# A nanobody against a Bacteroidota cupin

The starting design is a nanobody (VHH) that sits with CDR2 across several strands of its target, a cupin from Bacteroidota, with CDR3 along an adjoining loop and CDR1 at one edge.

Target sequence: MEVLSLLENITYAENHPAAQVLINNAYSKEIRIAFREGQEMKAHKAPYPIVIEIVEGCIDFGVEAQRYLLPKGSLITLEGNIVHDLKATADSIIRLSLYKADQIERVQQVAKGN

Starting nanobody: QVQLQESGGGLVQPGGSLRLSCAASGFTLDDYALSWVRQAPGEGREWVSDILVPLDWPYYADSVKGRFTIARDNVKNTLYLLMDSLKSDDTAVYYCARSDVLSDDLSDYDYWGQGTQVTVSS

All structures and binding outcomes here are computed, and none is measured. Residues are numbered sequentially along each chain, not by an antibody scheme.

In CDR1, Asp30 and Asp31 form salt bridges with target Lys29. In CDR2, Leu52, Leu55 and Trp57 cover a largely nonpolar target surface that includes Ile31, Ile33, Met41 and Leu96. Binder Trp47, Asp50, Tyr59 and Leu102 gather around target His16, and binder Asp104 meets target Glu14 and Asn15. Each variant is made from the parent, the best design so far, and compared with it. Replacements are always in the binder.

## The CDR3 loop

Aspartate 104 to lysine is far inferior by the score. The aspartate accepts hydrogen bonds from the backbone of target Glu14 and Asn15 and from the Asn15 side chain. Lysine cannot be placed reliably, so its contacts are unknown, but a long, positive side chain is probably a poor substitute for a compact acceptor.

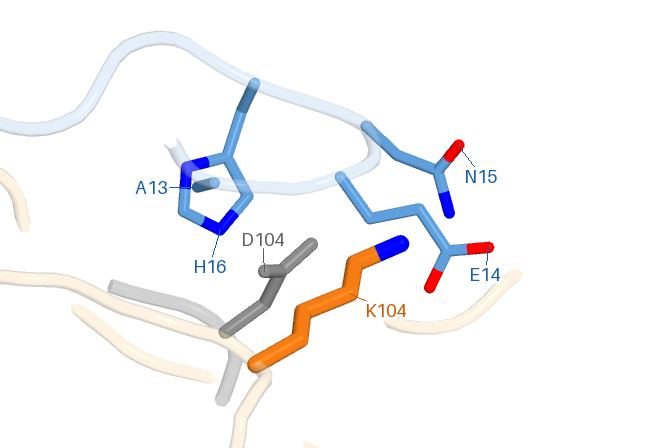
Aspartate 104 to lysine, with the old side chain in gray, the new one in orange, and target Ala13, Glu14, Asn15 and His16 in blue. Throughout, dashed lines are the polar contacts of just the one model drawn; the text counts only contacts that most of the models share.

Aspartate 108 to leucine is superior by the score and becomes the parent. The aspartate only grazes target Thr11, whereas leucine packs against it. A nonpolar side chain plausibly makes a better partner for the threonine methyl group than a carboxylate that prefers water.

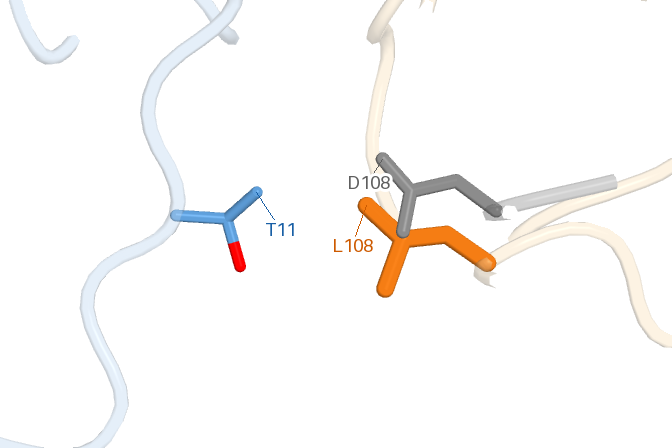
Aspartate 108 to leucine beside target Thr11.

Serine 103 to threonine gives a superior variant, which is carried forward. Serine makes only glancing contact with the target loop. Threonine rests on target Thr11 and hydrogen bonds to the backbone of Tyr12, and binder Asp104 gains contact with target Ala13. The added methyl group may both fill space and orient the hydroxyl.

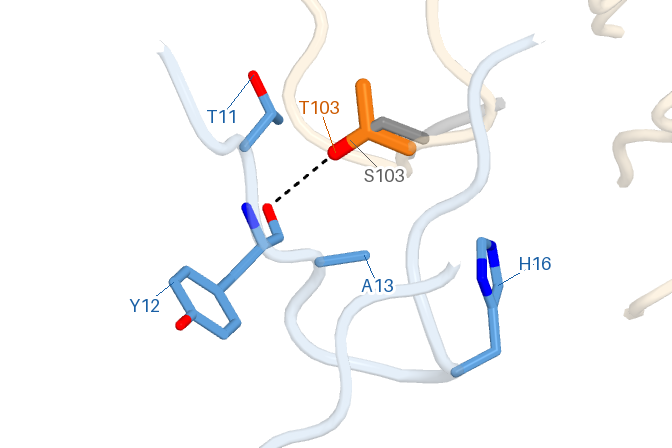
Serine 103 to threonine among target Thr11, Tyr12, Ala13 and His16.

Valine 101 to tryptophan, together with leucine 108 to phenylalanine, is inferior by a wide margin. Both positions still touch target Thr11, and position 101 keeps target Gln20, but binder Thr103 loses its packing and its backbone hydrogen bond. The rings may crowd it out, although neither replacement can be blamed alone.

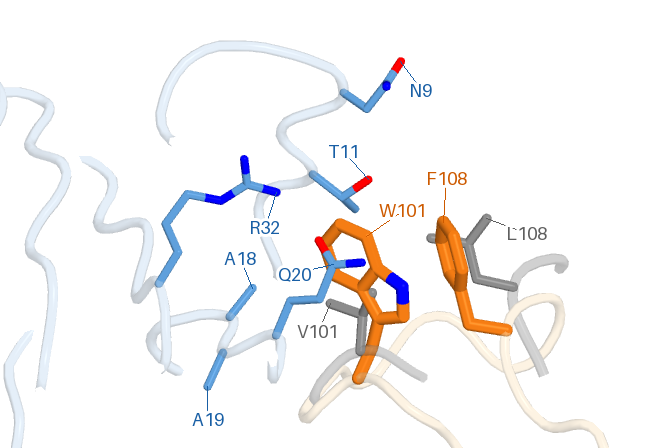
Valine 101 to tryptophan and leucine 108 to phenylalanine around target Thr11 and Gln20.

## The edge at target Asn24 and Lys29

With aspartate 31 to serine, the score is essentially unchanged, and the parent stays. Serine preserves the hydrogen bond to target Asn24 without packing on it, and binder Asp30 loses its salt bridge to target Lys29. A negative charge at position 31 appears dispensable.

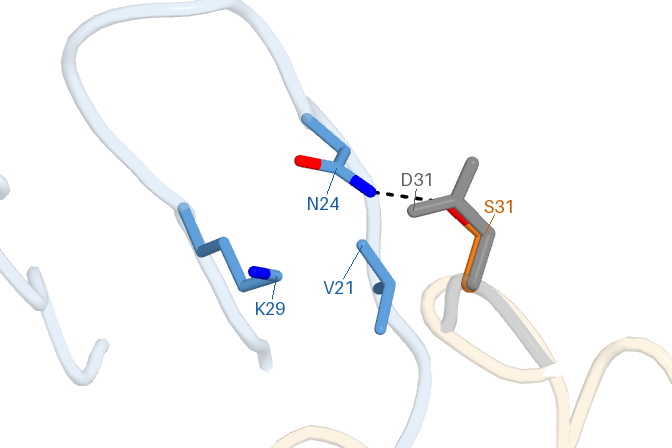
Aspartate 31 to serine near target Val21, Asn24 and Lys29.

The variant combining aspartate 30 to glutamate with proline 54 to valine is superior by the score, and both replacements are kept. Glu30 retains the salt bridge to target Lys29 but not the backbone hydrogen bond. Val54 lies against that lysine as proline does, while binder Leu52 loses packing on target Ala19. These contacts do not explain the gain.

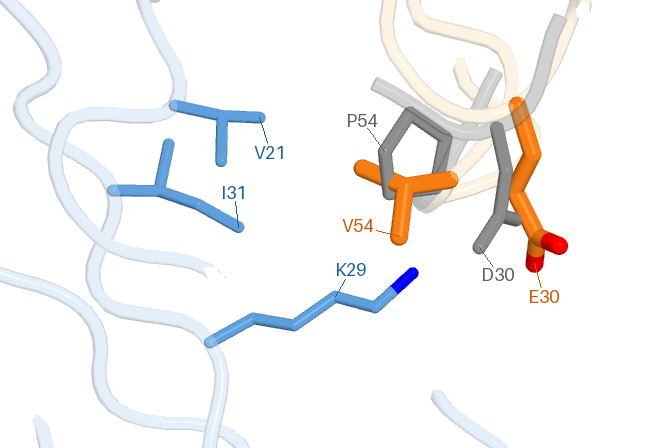
Proline 54 to valine and aspartate 30 to glutamate, with target Val21, Lys29 and Ile31.

## The target strand from Ala19 to Val21

Pairing valine 101 to glutamine with leucine 102 to arginine gives a far inferior variant. Gln101 keeps target Gln20 but leaves Thr11, while Arg102 maintains leucine's contacts with target His16 and Ala19. Binder Thr103 loses its hold on the target loop, and binder Leu55 comes off target Ile31. New polar contacts from binder Glu30, Asp31 and Tyr59 do not compensate, which suggests that this stretch of CDR3 is better left nonpolar.

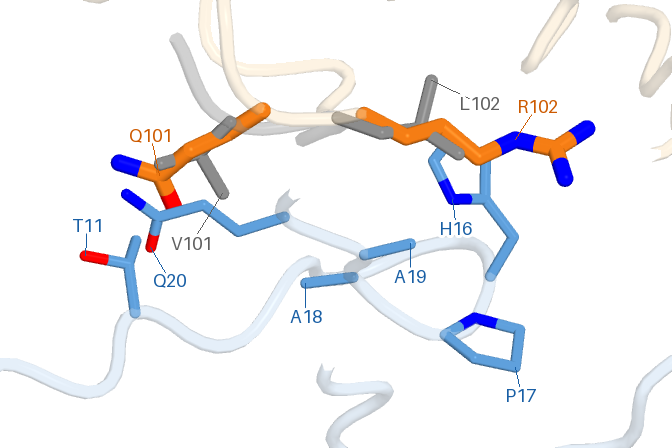
Leucine 102 to arginine and valine 101 to glutamine near target Thr11, His16, Ala19 and Gln20.

Aspartate 100 to arginine is about level with the parent and is not kept. Either side chain only skims target Ala19 and Gln20, with arginine also brushing Val21. Such light contact probably explains why reversing the charge matters so little.

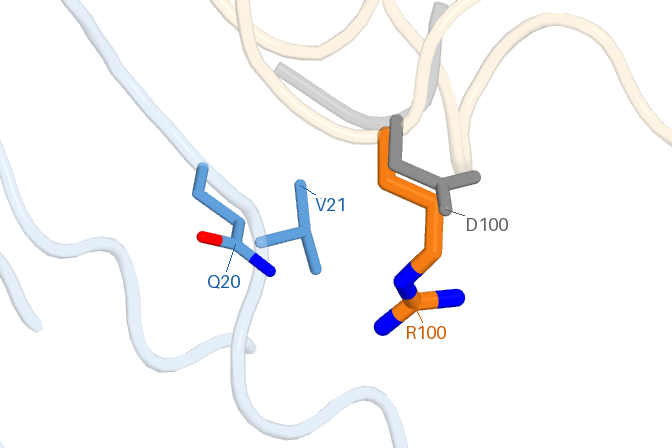
Aspartate 100 to arginine beside target Gln20 and Val21.

Aspartate 31 to asparagine with leucine 52 to phenylalanine is superior by the score, making this the new parent. Leu52 hardly reaches the target, whereas the phenyl ring packs across target Ala19, Gln20, Val21 and Ile31. The hydrogen bond from position 31 moves from target Asn24 to Lys29. Filling the mostly nonpolar patch is a likely contribution, though this variant does not separate the two replacements.

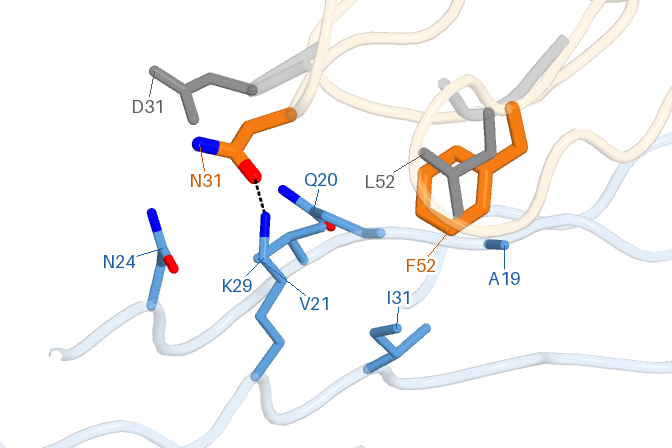
Leucine 52 to phenylalanine and aspartate 31 to asparagine, with target Ala19, Gln20, Val21, Asn24, Lys29 and Ile31.

## The target loop from Thr11 to His16

By the score, aspartate 104 to histidine is far inferior. Histidine hydrogen bonds to target Asn15 and His16 but gives up the bonds to the loop backbone. Binder Trp47 also loses its packing on the loop, and binder Asp50 its hydrogen bond to His16. Aspartate's fit to the backbone seems to outweigh any repulsion from nearby target Glu14.

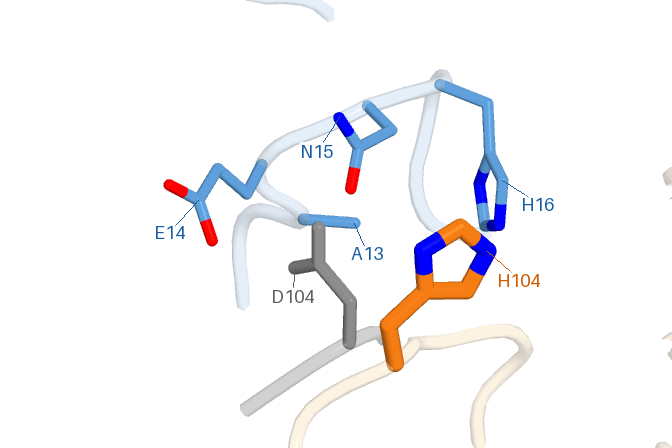
Aspartate 104 to histidine against target Ala13, Glu14, Asn15 and His16.

Phenylalanine 52 to methionine, combined with aspartate 104 to glycine, is greatly inferior. Of the ring's partners, methionine keeps only target Ala19. Glycine has no side chain to bond with the loop, and binder Thr103 loses its hydrogen bond to target Tyr12, though it gains contact with Ala13. Both sites lose contacts, so the cost cannot be apportioned.

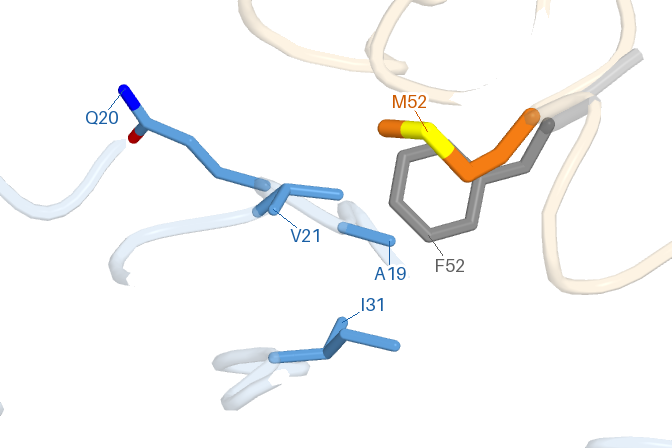
Phenylalanine 52 to methionine over target Ala19, Gln20, Val21 and Ile31.

Threonine 103 to serine, a return to the starting residue, is inferior by the score. The packing on target Thr11 and the hydrogen bond to the Tyr12 backbone both disappear. Since serine also has a hydroxyl, this supports the idea that threonine's methyl group holds it in position.

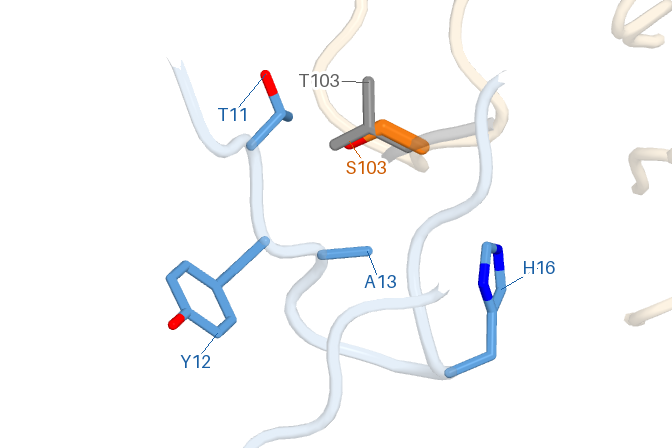
Threonine 103 to serine among target Thr11, Tyr12, Ala13 and His16.

## The CDR2 face and neighboring CDR3

Tryptophan 57 to valine is superior by the score and passes into the parent. The indole touches target Pro17, Ile33 and Met41, while valine sits against Met41 and His44. The contacts alone give no clear reason, but a compact nonpolar side chain may fit this spot with less strain.

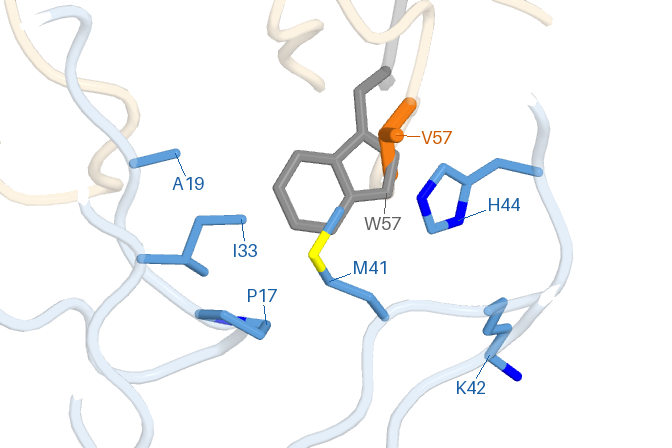
Tryptophan 57 to valine near target Pro17, Ile33, Met41 and His44.

Valine 54 to tyrosine yields an inferior variant. Tyrosine keeps target Lys29 and reaches Leu98, but binder Phe52 loses target Gln20 and binder Leu55 loses target Ile31. Binder Asn31 also switches its hydrogen bond from target Lys29 to Asn24. The large ring appears to gain its contact at its neighbors' expense.

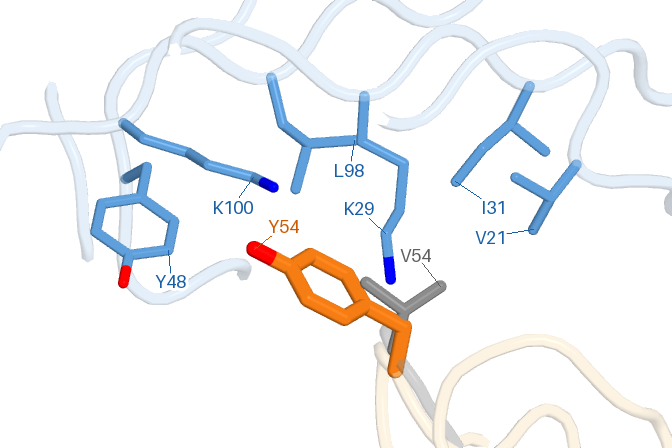
Valine 54 to tyrosine near target Lys29, Ile31 and Leu98.

Tyrosine 59 to glutamine plus threonine 103 to glutamine is far inferior by the score. Gln59 stays on target His16 but lacks tyrosine's packing on Pro17 and its hydrogen bond to the Glu40 backbone. Gln103 touches target Thr11 without bonding to Tyr12, and binder Leu108 comes away from Thr11. Flexible amides apparently cannot reproduce the geometry of these hydroxyl-bearing residues, though their separate costs are unknown.

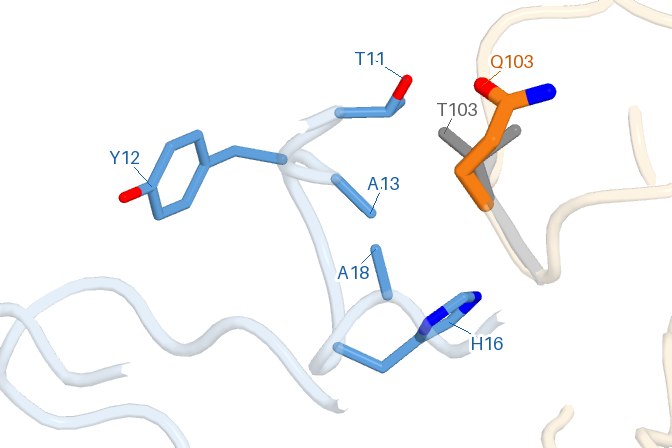
Threonine 103 to glutamine beside target Thr11, Tyr12, Ala13, His16 and Ala18.

The variant with valine 54 to isoleucine and tyrosine 59 to arginine is inferior by a large margin. Isoleucine adds contact with target Ile31. Arginine hydrogen bonds to target His16 but leaves Pro17 and Glu40. Binder Trp47 loses target Asn15 and His16, and binder Asn31 its bond to target Lys29. Disruption around His16 is a plausible cause, but isoleucine may contribute too.

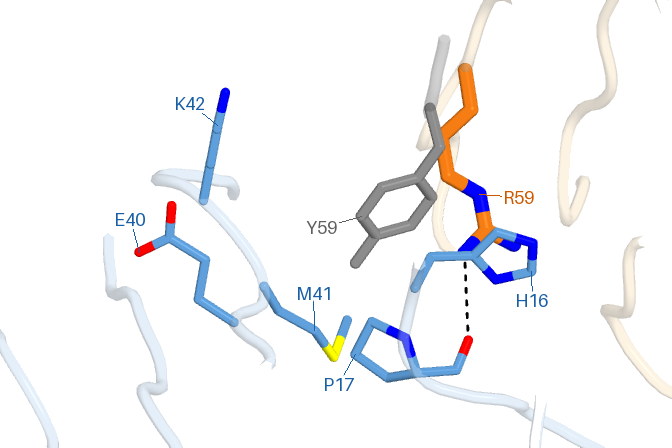
Tyrosine 59 to arginine with target His16, Pro17, Glu40, Met41 and Lys42.

Leucine 102 to tyrosine, made alongside leucine 108 to isoleucine, is inferior by the score. Tyr102 keeps leucine's contacts, including the backbone pairing with target Ala19, but Ile108 scarcely reaches target Thr11. Binder Tyr59 trades target Pro17 for Lys42, to which binder Pro58 also bonds, while binder Phe52 and Leu55 lose target Gln20 and Ile31, respectively. The new contacts seem not to repay the lost packing.

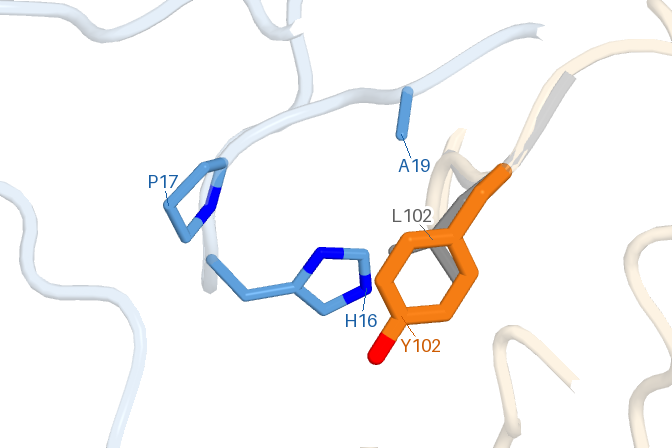
Leucine 102 to tyrosine against target His16, Pro17 and Ala19.

Phenylalanine 52 to tryptophan is inferior to the parent. The indole still covers target Ala19, Val21 and Ile31 but misses Gln20. Binder Val54, Leu55 and Val57 lose their packing on target Lys29, Ile31 and Met41, respectively. The larger ring may prop the rest of CDR2 away from the surface.

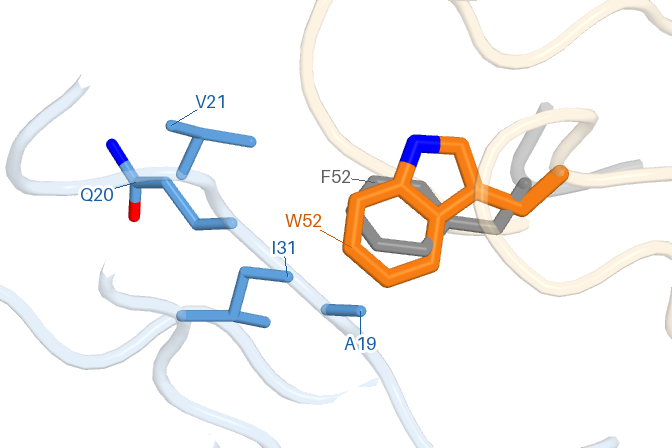
Phenylalanine 52 to tryptophan over target Ala19, Gln20, Val21 and Ile31.

## The whole interface

The best design overall differs from the start by Glu30, Asn31, Phe52, Val54, Val57, Thr103 and Leu108. It is far superior to the starting design by the score, and its interface is predicted with confidence.

Final nanobody: QVQLQESGGGLVQPGGSLRLSCAASGFTLENYALSWVRQAPGEGREWVSDIFVVLDVPYYADSVKGRFTIARDNVKNTLYLLMDSLKSDDTAVYYCARSDVLTDDLSLYDYWGQGTQVTVSS

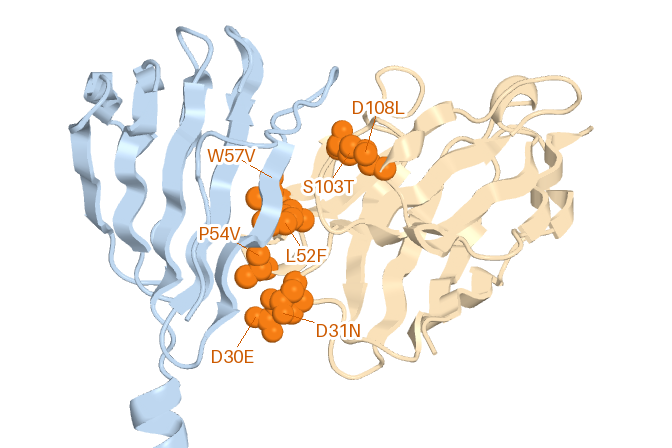
The final complex, with the target in pale blue, the binder in pale orange, and the side chains that differ from the start as orange spheres.

Along the target loop, the predictions favor short polar side chains that bond to exposed backbone: binder Thr103 for target Tyr12, and binder Asp104 for target Glu14 and Asn15. Around them, they favor aliphatic residues, with binder Val101 and Leu108 on target Thr11 and binder Leu102 on target His16 and Ala19. Binder Trp47, Asp50 and Tyr59 complete the enclosure of His16, although the first two are never varied and Tyr59 is changed only in pairs.

On the target strands, predicted binding is best with a phenyl ring at binder position 52, accompanied by modest nonpolar side chains at 54, 55 and 57. At the edge, an acid at binder position 30 pairs with target Lys29, a small neutral polar residue suffices at 31, and the sign of the charge at 100 matters little.

The predictions argue against replacing binder Asp104 or Thr103, and against oversized rings at 52, 54 and 57. Less certainly, because the evidence comes from paired replacements, they disfavor long polar side chains at 59, 101 and 102 and aromatic ones at 101, 102 and 108. Against this target, added bulk is expected to help where it fills a gap and leaves the neighboring contacts in place.